Designing an antibody Fv against a bacterial DUF4286 family protein

Target sequence: MIINTTFHVAYEVEPDFKKWILNTYIPYANVDCGLSDPLFMRILADMEGGTGYAVQLKSASVEATEQWLECQQPVKLAEMSSIWADKVMYFTTIMEEVAP

Starting Fv: VH: EVKLHQSGAELVNPGASVKISCKAPGYTSTPSFQEWVKQRPGHGLEWIGEIFLGSGLTNYNEKFKDKATFTADTSSNTAYMQLSSLTSDDSAVYYCAKFYENYWGQGTTVTVSS VL: DIELTQSPSSMYASLGERVTITCKASQDVGSFVNWFQQKPGKSPKTLIYHANKLADGVPSRFSGSGSGQDYSLIISSLEFEDMGIYYCLQNLGVPSTFGGGTKLELK

Backbone model:
Amino acid sequence: MIINTTFHVAYEVEPDFKKWILNTYIPYANVDCGLSDPLFMRILADMEGGTGYAVQLKSASVEATEQWLECQQPVKLAEMSSIWADKVMYFTTIMEEVAP
Amino acid sequence: EVKLHQSGAELVNPGASVKISCKAPGYTSTPSFQEWVKQRPGHGLEWIGEIFLGSGLTNYNEKFKDKATFTADTSSNTAYMQLSSLTSDDSAVYYCAKFYENYWGQGTTVTVSS
Amino acid sequence: DIELTQSPSSMYASLGERVTITCKASQDVGSFVNWFQQKPGKSPKTLIYHANKLADGVPSRFSGSGSGQDYSLIISSLEFEDMGIYYCLQNLGVPSTFGGGTKLELK
């Protein structure tokens, strides 16, 4: 299963946000929570007032996905919100790969 | 146990360029930021910038953005810093590091002749 | 740039003494503070990362504390090998910034 989180990041915090994603969010997801194959991507569509980013993580099971969404991701999203408040907004989507 | 190995000392003329290498021995399973730090004799530490060895993302201290250029060769686990247009103010020891991992290079002394 | 003010700039202490070095940031750095030790002629070494986490191979007499703008490095019982210069660094903002350093000398 693929867990996609899209972030809208205000321009003034963008360098700090990218650093936090690479130093804290992805290592937490990958090393501490066992999610795999992280992708960190800039969204090329025009966004008002900021830049869009996506982080995709691969989950081995429905249970691992539920634990991430309910117990693990909220810890890091709360940290992010305490630092940047509404300057970083997010939305999470669960996806599965469709064979070509 | 040397965690990061840097290239040797450089003695150069004003206006020249140097390229310092920083190699991690033996392992590379987790991408992380490679930091670059300057220390002039009798001075504290100064952050030059960093490169993320997974994607090549760079962050520069604005003070050094026209002085330093970071590159990396992921196949050899080697990061590079090029310093350009050298002046006497650039004479210093330069360190590479991975802060959280406690990996530090031995330092590279650059001396710009007067 | 986030400015870090280290205090004191230098100090003398006796063996076995408890030593505290402080680092004050110009804004909240979210506990993204590191502490380094540098002995004369040597490379720096990480002691503490993320405000209070002990780096691998560092003796347990070292600890870190703080939050927001105010951080401390603590040596619970000073040993001879602990003399040198100590630096804090914030690693939340770009650029990362060092404090001015604290020289620790034996009394």

The starting Fv covers a helical stretch of the target from P15 to N23 and also reaches E79, I83 and W84. HC and LC mark the antibody's heavy and light chains, each numbered sequentially, and unlabelled contact partners belong to the target. All structures and binding changes here are computed, and none is confirmed by measurement. Each candidate is compared with the baseline, the best design so far.

The first candidate is HC F33W/LC N91Q. HC F33, in CDR-H1, rests against K19, L22 and N23, while LC N91, in CDR-L3, hydrogen-bonds to K19. The pair pushes predicted binding sharply downward. No reliable pose emerges. Both side chains grow, so crowding around K19 is plausible, though neither can be blamed individually.

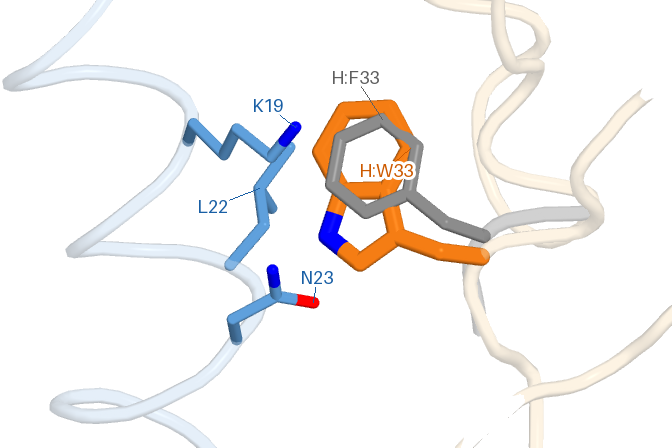
HC F33W overlaid on the baseline pose near K19, L22 and N23, with the old side chain gray, the new one orange and the target blue. Each close-up shows one of several predicted models, with close polar atoms joined by dashes; some don't hold up in repeat predictions, and the text doesn't count them.

Next is HC Y100I/LC S96T. HC Y100, in CDR-H3, lies against N23, and LC S96 hydrogen-bonds to K19. This candidate is predicted to bind far more weakly, and its placement is uncertain. Losing the flat ring could matter, as could adding a methyl beside the hydroxyl.

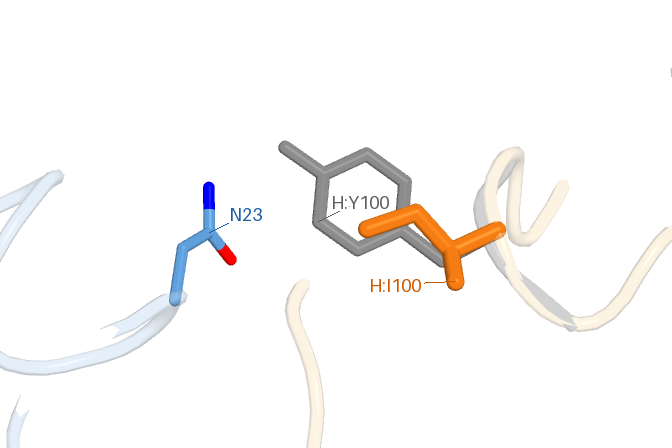
HC Y100I overlaid on the baseline pose near N23.

HC N59D/LC S96D changes a CDR-H2 asparagine that grazes K19 and the serine that bonds to it. Modelled binding is greatly reduced, with no dependable pose. Acids near a lysine look attractive, but HC E50 already forms a salt bridge with K19, and further charges may repel one another.

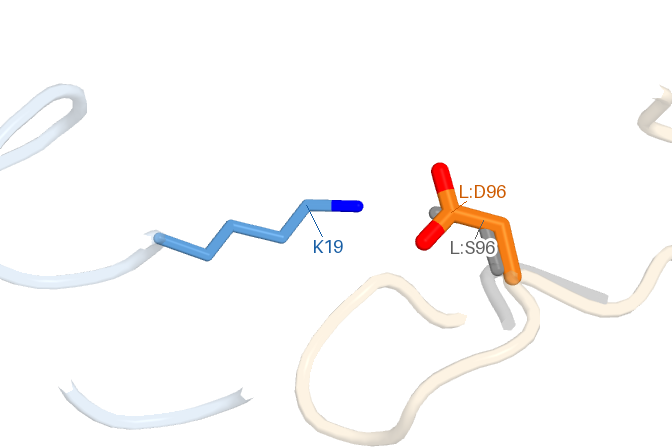
LC S96D overlaid on the baseline pose near K19.

In HC L53M/LC G93T, the leucine has no lasting target contact and the glycine only brushes D16 and K19. Predicted affinity rises, and this becomes the baseline. HC M53 still makes no consistent contact, whereas LC T93 sits against D16. That added surface may help, but the mutations are not tested separately.

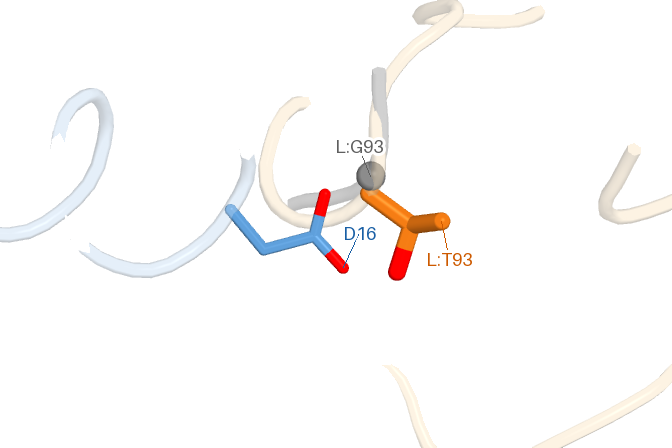
LC G93T beside D16.

LC F32H replaces a CDR-L1 ring that touches W20, T24 and E79. The model reports impaired binding. The Fv adopts a different pose, with the histidine hydrogen-bonding to E14 and touching P15. Giving up the original arrangement may cost more than the new bond returns.

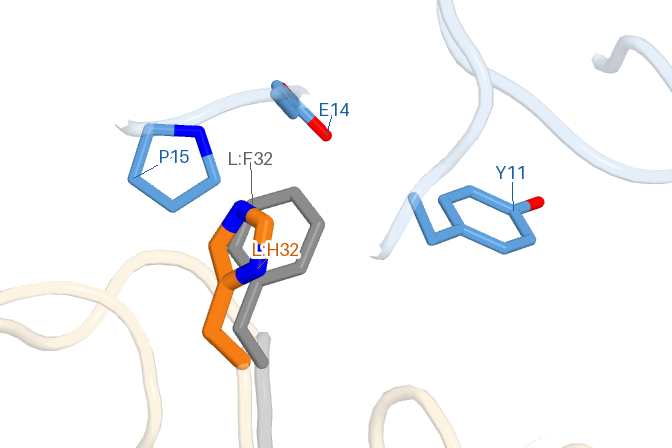
LC F32H near Y11, E14 and P15, with the old binder overlaid on the new pose.

LC H50Q/T93S alters a CDR-L2 histidine that skims T24 and the threonine lying against D16. Predicted affinity is much lower than the baseline's. The model cannot place the Fv reliably, so whether the missing ring or the missing methyl matters stays open.

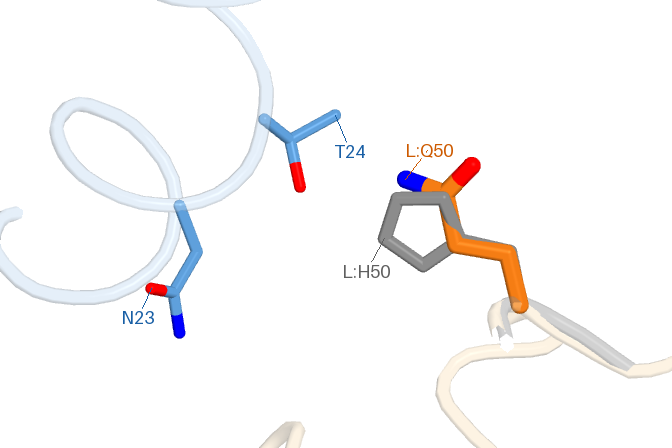
LC H50Q overlaid on the baseline pose near N23 and T24.

HC F33L changes only the ring resting on K19, L22 and N23. It drives computed binding steeply down, leaving no trustworthy pose. Leucine keeps the hydrophobicity but lacks the flat face. Taken with the earlier tryptophan candidate, this suggests that phenylalanine's particular size and shape suit the spot.

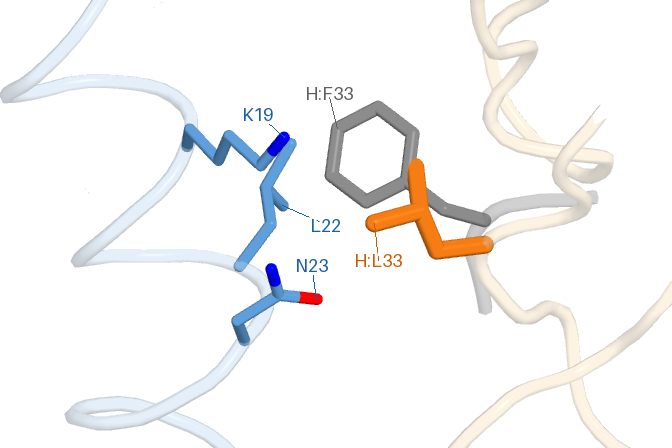
HC F33L overlaid on the baseline pose near K19, L22 and N23.

HC S32F enlarges a CDR-H1 residue with no regular target contact. This Fv is expected to bind much more weakly, and its pose is unresolved. Contacts do not explain the result, although a bulky ring might distort the loop carrying HC F33.

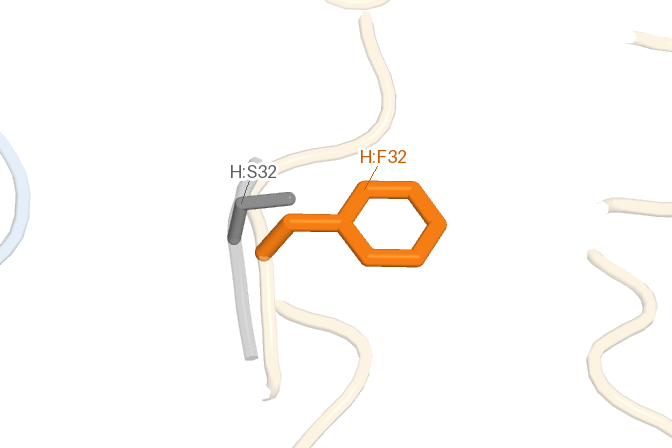
HC S32F overlaid on the baseline pose, with no target residue close enough to draw.

HC F52Y adds a hydroxyl to the CDR-H2 ring that leans on L22. Predicted binding is essentially unchanged, and the baseline stays. Tyrosine keeps the L22 contact, and its hydroxyl apparently adds nothing useful.

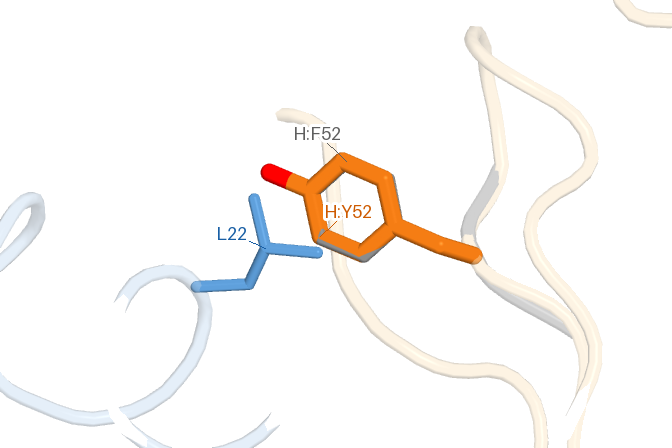
HC F52Y beside L22.

HC F52D replaces that same ring on L22 with a short acid. Modelled affinity climbs, making this the baseline. Aspartate still touches L22, and contacts appear elsewhere: HC P31 with I26, HC F33 with K18, and HC L57 with F40. Since an acid is no natural partner for leucine, the likelier explanation is that removing the ring lets neighbouring residues settle closer.

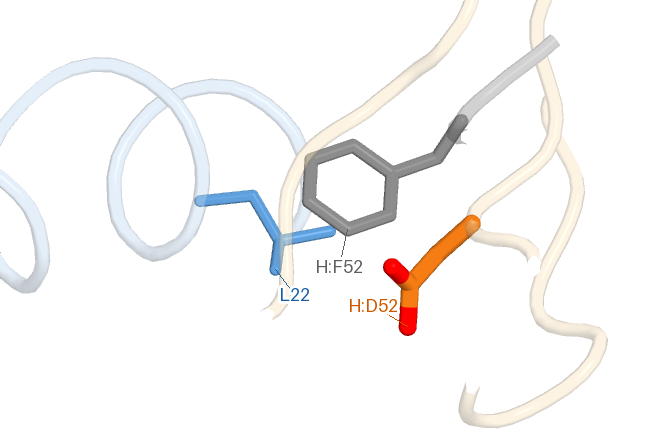
HC F52D beside L22.

HC L57D/LC N91Y changes the CDR-H2 leucine lying across K18 and F40, and the asparagine that touches and bonds to K19. The prediction is severely impaired binding, without a credible pose. A charge beside F40 and a large ring beside K19 could each be responsible.

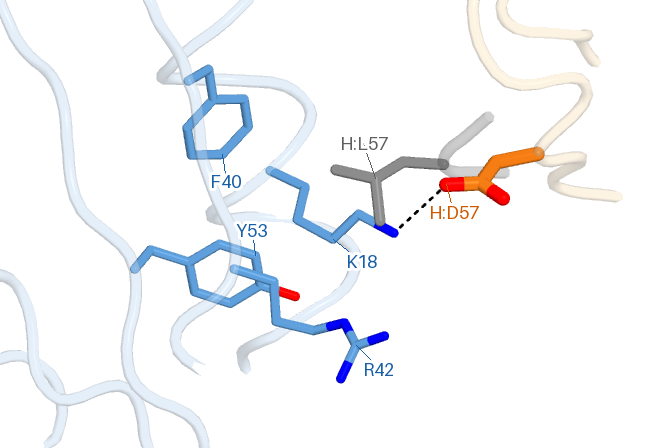
HC L57D with K18, F40, R42 and Y53.

LC F32H now returns on the baseline carrying HC D52, where the phenylalanine touches W20, T24 and I83. Predicted affinity is higher, and the mutation is kept. The histidine hydrogen-bonds to T24 and E79, and LC H50 gains a bond to the N23 backbone, although LC L92 loses I83. Presumably HC F52D seats the Fv so that histidine can reach these polar partners. The same mutation can thus give opposite results in different backgrounds.

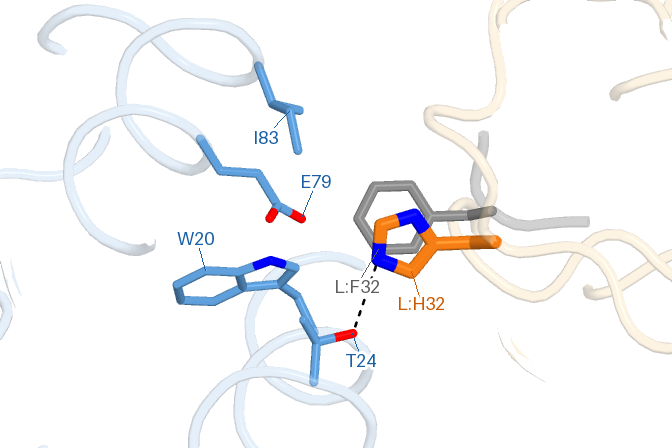
LC F32H with W20, T24, E79 and I83.

HC S29D/P31L alters a serine at the fringe of P38 and a proline nestled against I26, P38 and F40. The pair pulls predicted binding far down. The aspartate finds no stable partner, and the leucine keeps I26 and P38 but loses F40. HC F33 gains a backbone bond to N23 and LC L92 regains I83, yet HC W47 and E50 lose their close packing with K19, and LC T93 leaves D16. A reshaped CDR-H1 may be shifting the whole interface.

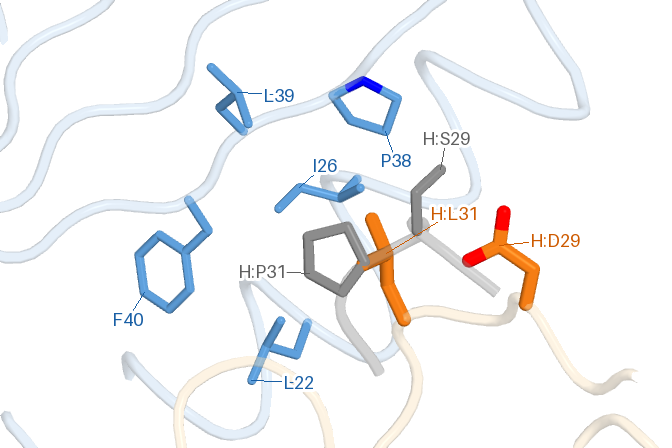
HC P31L and S29D with L22, I26, P38, L39 and F40.

LC N91D turns the amide that hydrogen-bonds to K19 into an acid. This candidate is computed to bind far more weakly. The aspartate only grazes K19 and N23, and HC P31 loses I26, P38 and F40, while HC F33 picks up N23 and LC L92 picks up I83. Because the size hardly changes, the likely problem is charge, perhaps too near HC E50.

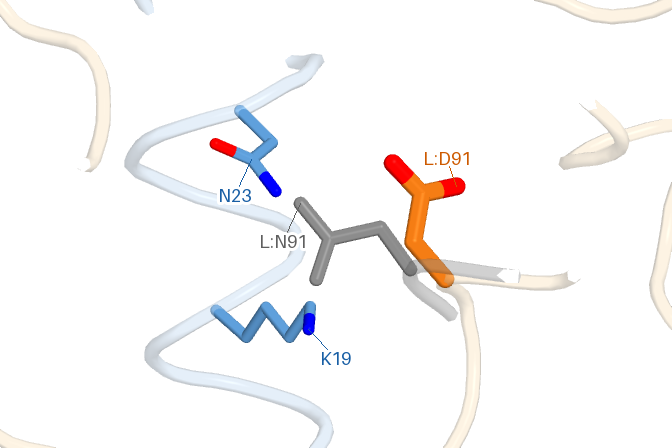
LC N91D beside K19 and N23.

HC E50R/L57N replaces the glutamate salt-bridged to K19 and the leucine covering K18 and F40. Expected binding is drastically reduced, and no convincing pose is found. Arginine would set a positive charge against the lysine, while asparagine removes hydrophobic surface, so either may contribute.

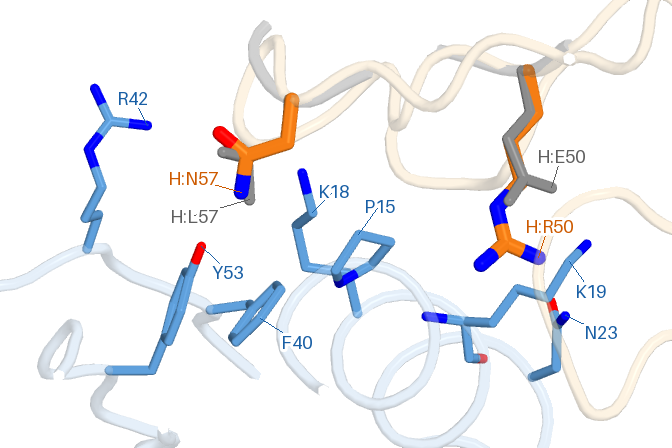
HC L57N and E50R overlaid on the baseline pose near K18, K19, F40 and R42.

HC L57D alone changes the leucine on K18 and F40. Predicted affinity sinks well below the baseline. The aspartate makes only glancing contact with K18 and R42. HC T58 loses its backbone bond to K18, HC N59 leaves P15, and HC W47 leaves K19. New contacts from LC H32 to W20 and LC H50 to T24 do not compensate. Despite the basic residues nearby, this position seems to need hydrophobic packing.

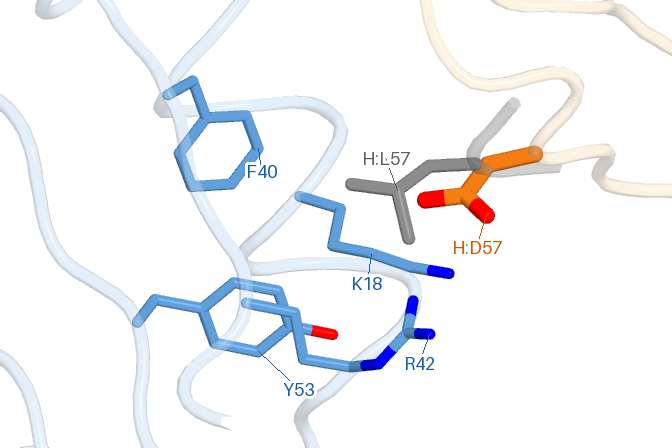
HC L57D with K18, F40, R42 and Y53.

The best design carries HC F52D/L53M and LC F32H/G93T. It has a confidently modelled interface and is predicted to bind far better than the starting Fv.

Final Fv: VH: EVKLHQSGAELVNPGASVKISCKAPGYTSTPSFQEWVKQRPGHGLEWIGEIDMGSGLTNYNEKFKDKATFTADTSSNTAYMQLSSLTSDDSAVYYCAKFYENYWGQGTTVTVSS VL: DIELTQSPSSMYASLGERVTITCKASQDVGSHVNWFQQKPGKSPKTLIYHANKLADGVPSRFSGSGSGQDYSLIISSLEFEDMGIYYCLQNLTVPSTFGGGTKLELK

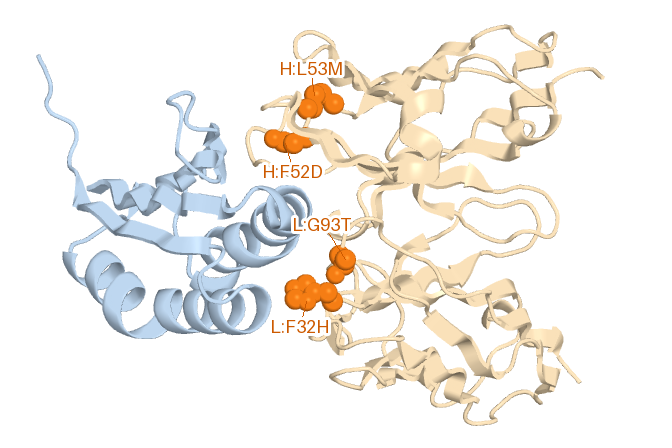
The final complex, with the target pale blue, the binder pale orange and side chains that differ from the start as orange spheres.

The predictions favor an interface built around the target's K19, with a salt bridge from HC E50, neutral hydrogen-bonding partners at LC N91 and S96, and packing from HC F33, HC W47 and LC V94. They favor hydrophobic cover for the target's I26, P38 and F40 from HC P31, and for K18 and F40 from HC L57. At HC 52, a short aspartate does better than an aromatic ring. With it in place, histidine at LC 32 suits the target's T24 and E79. LC T93 against D16, HC Y100 against N23 and the LC K53 salt bridge to D32 also feature, though their individual worth is untested.

The same predictions argue against extra acids around the target's K19, a charge at HC 57, bulk at HC 32 and replacing the phenylalanine at HC 33.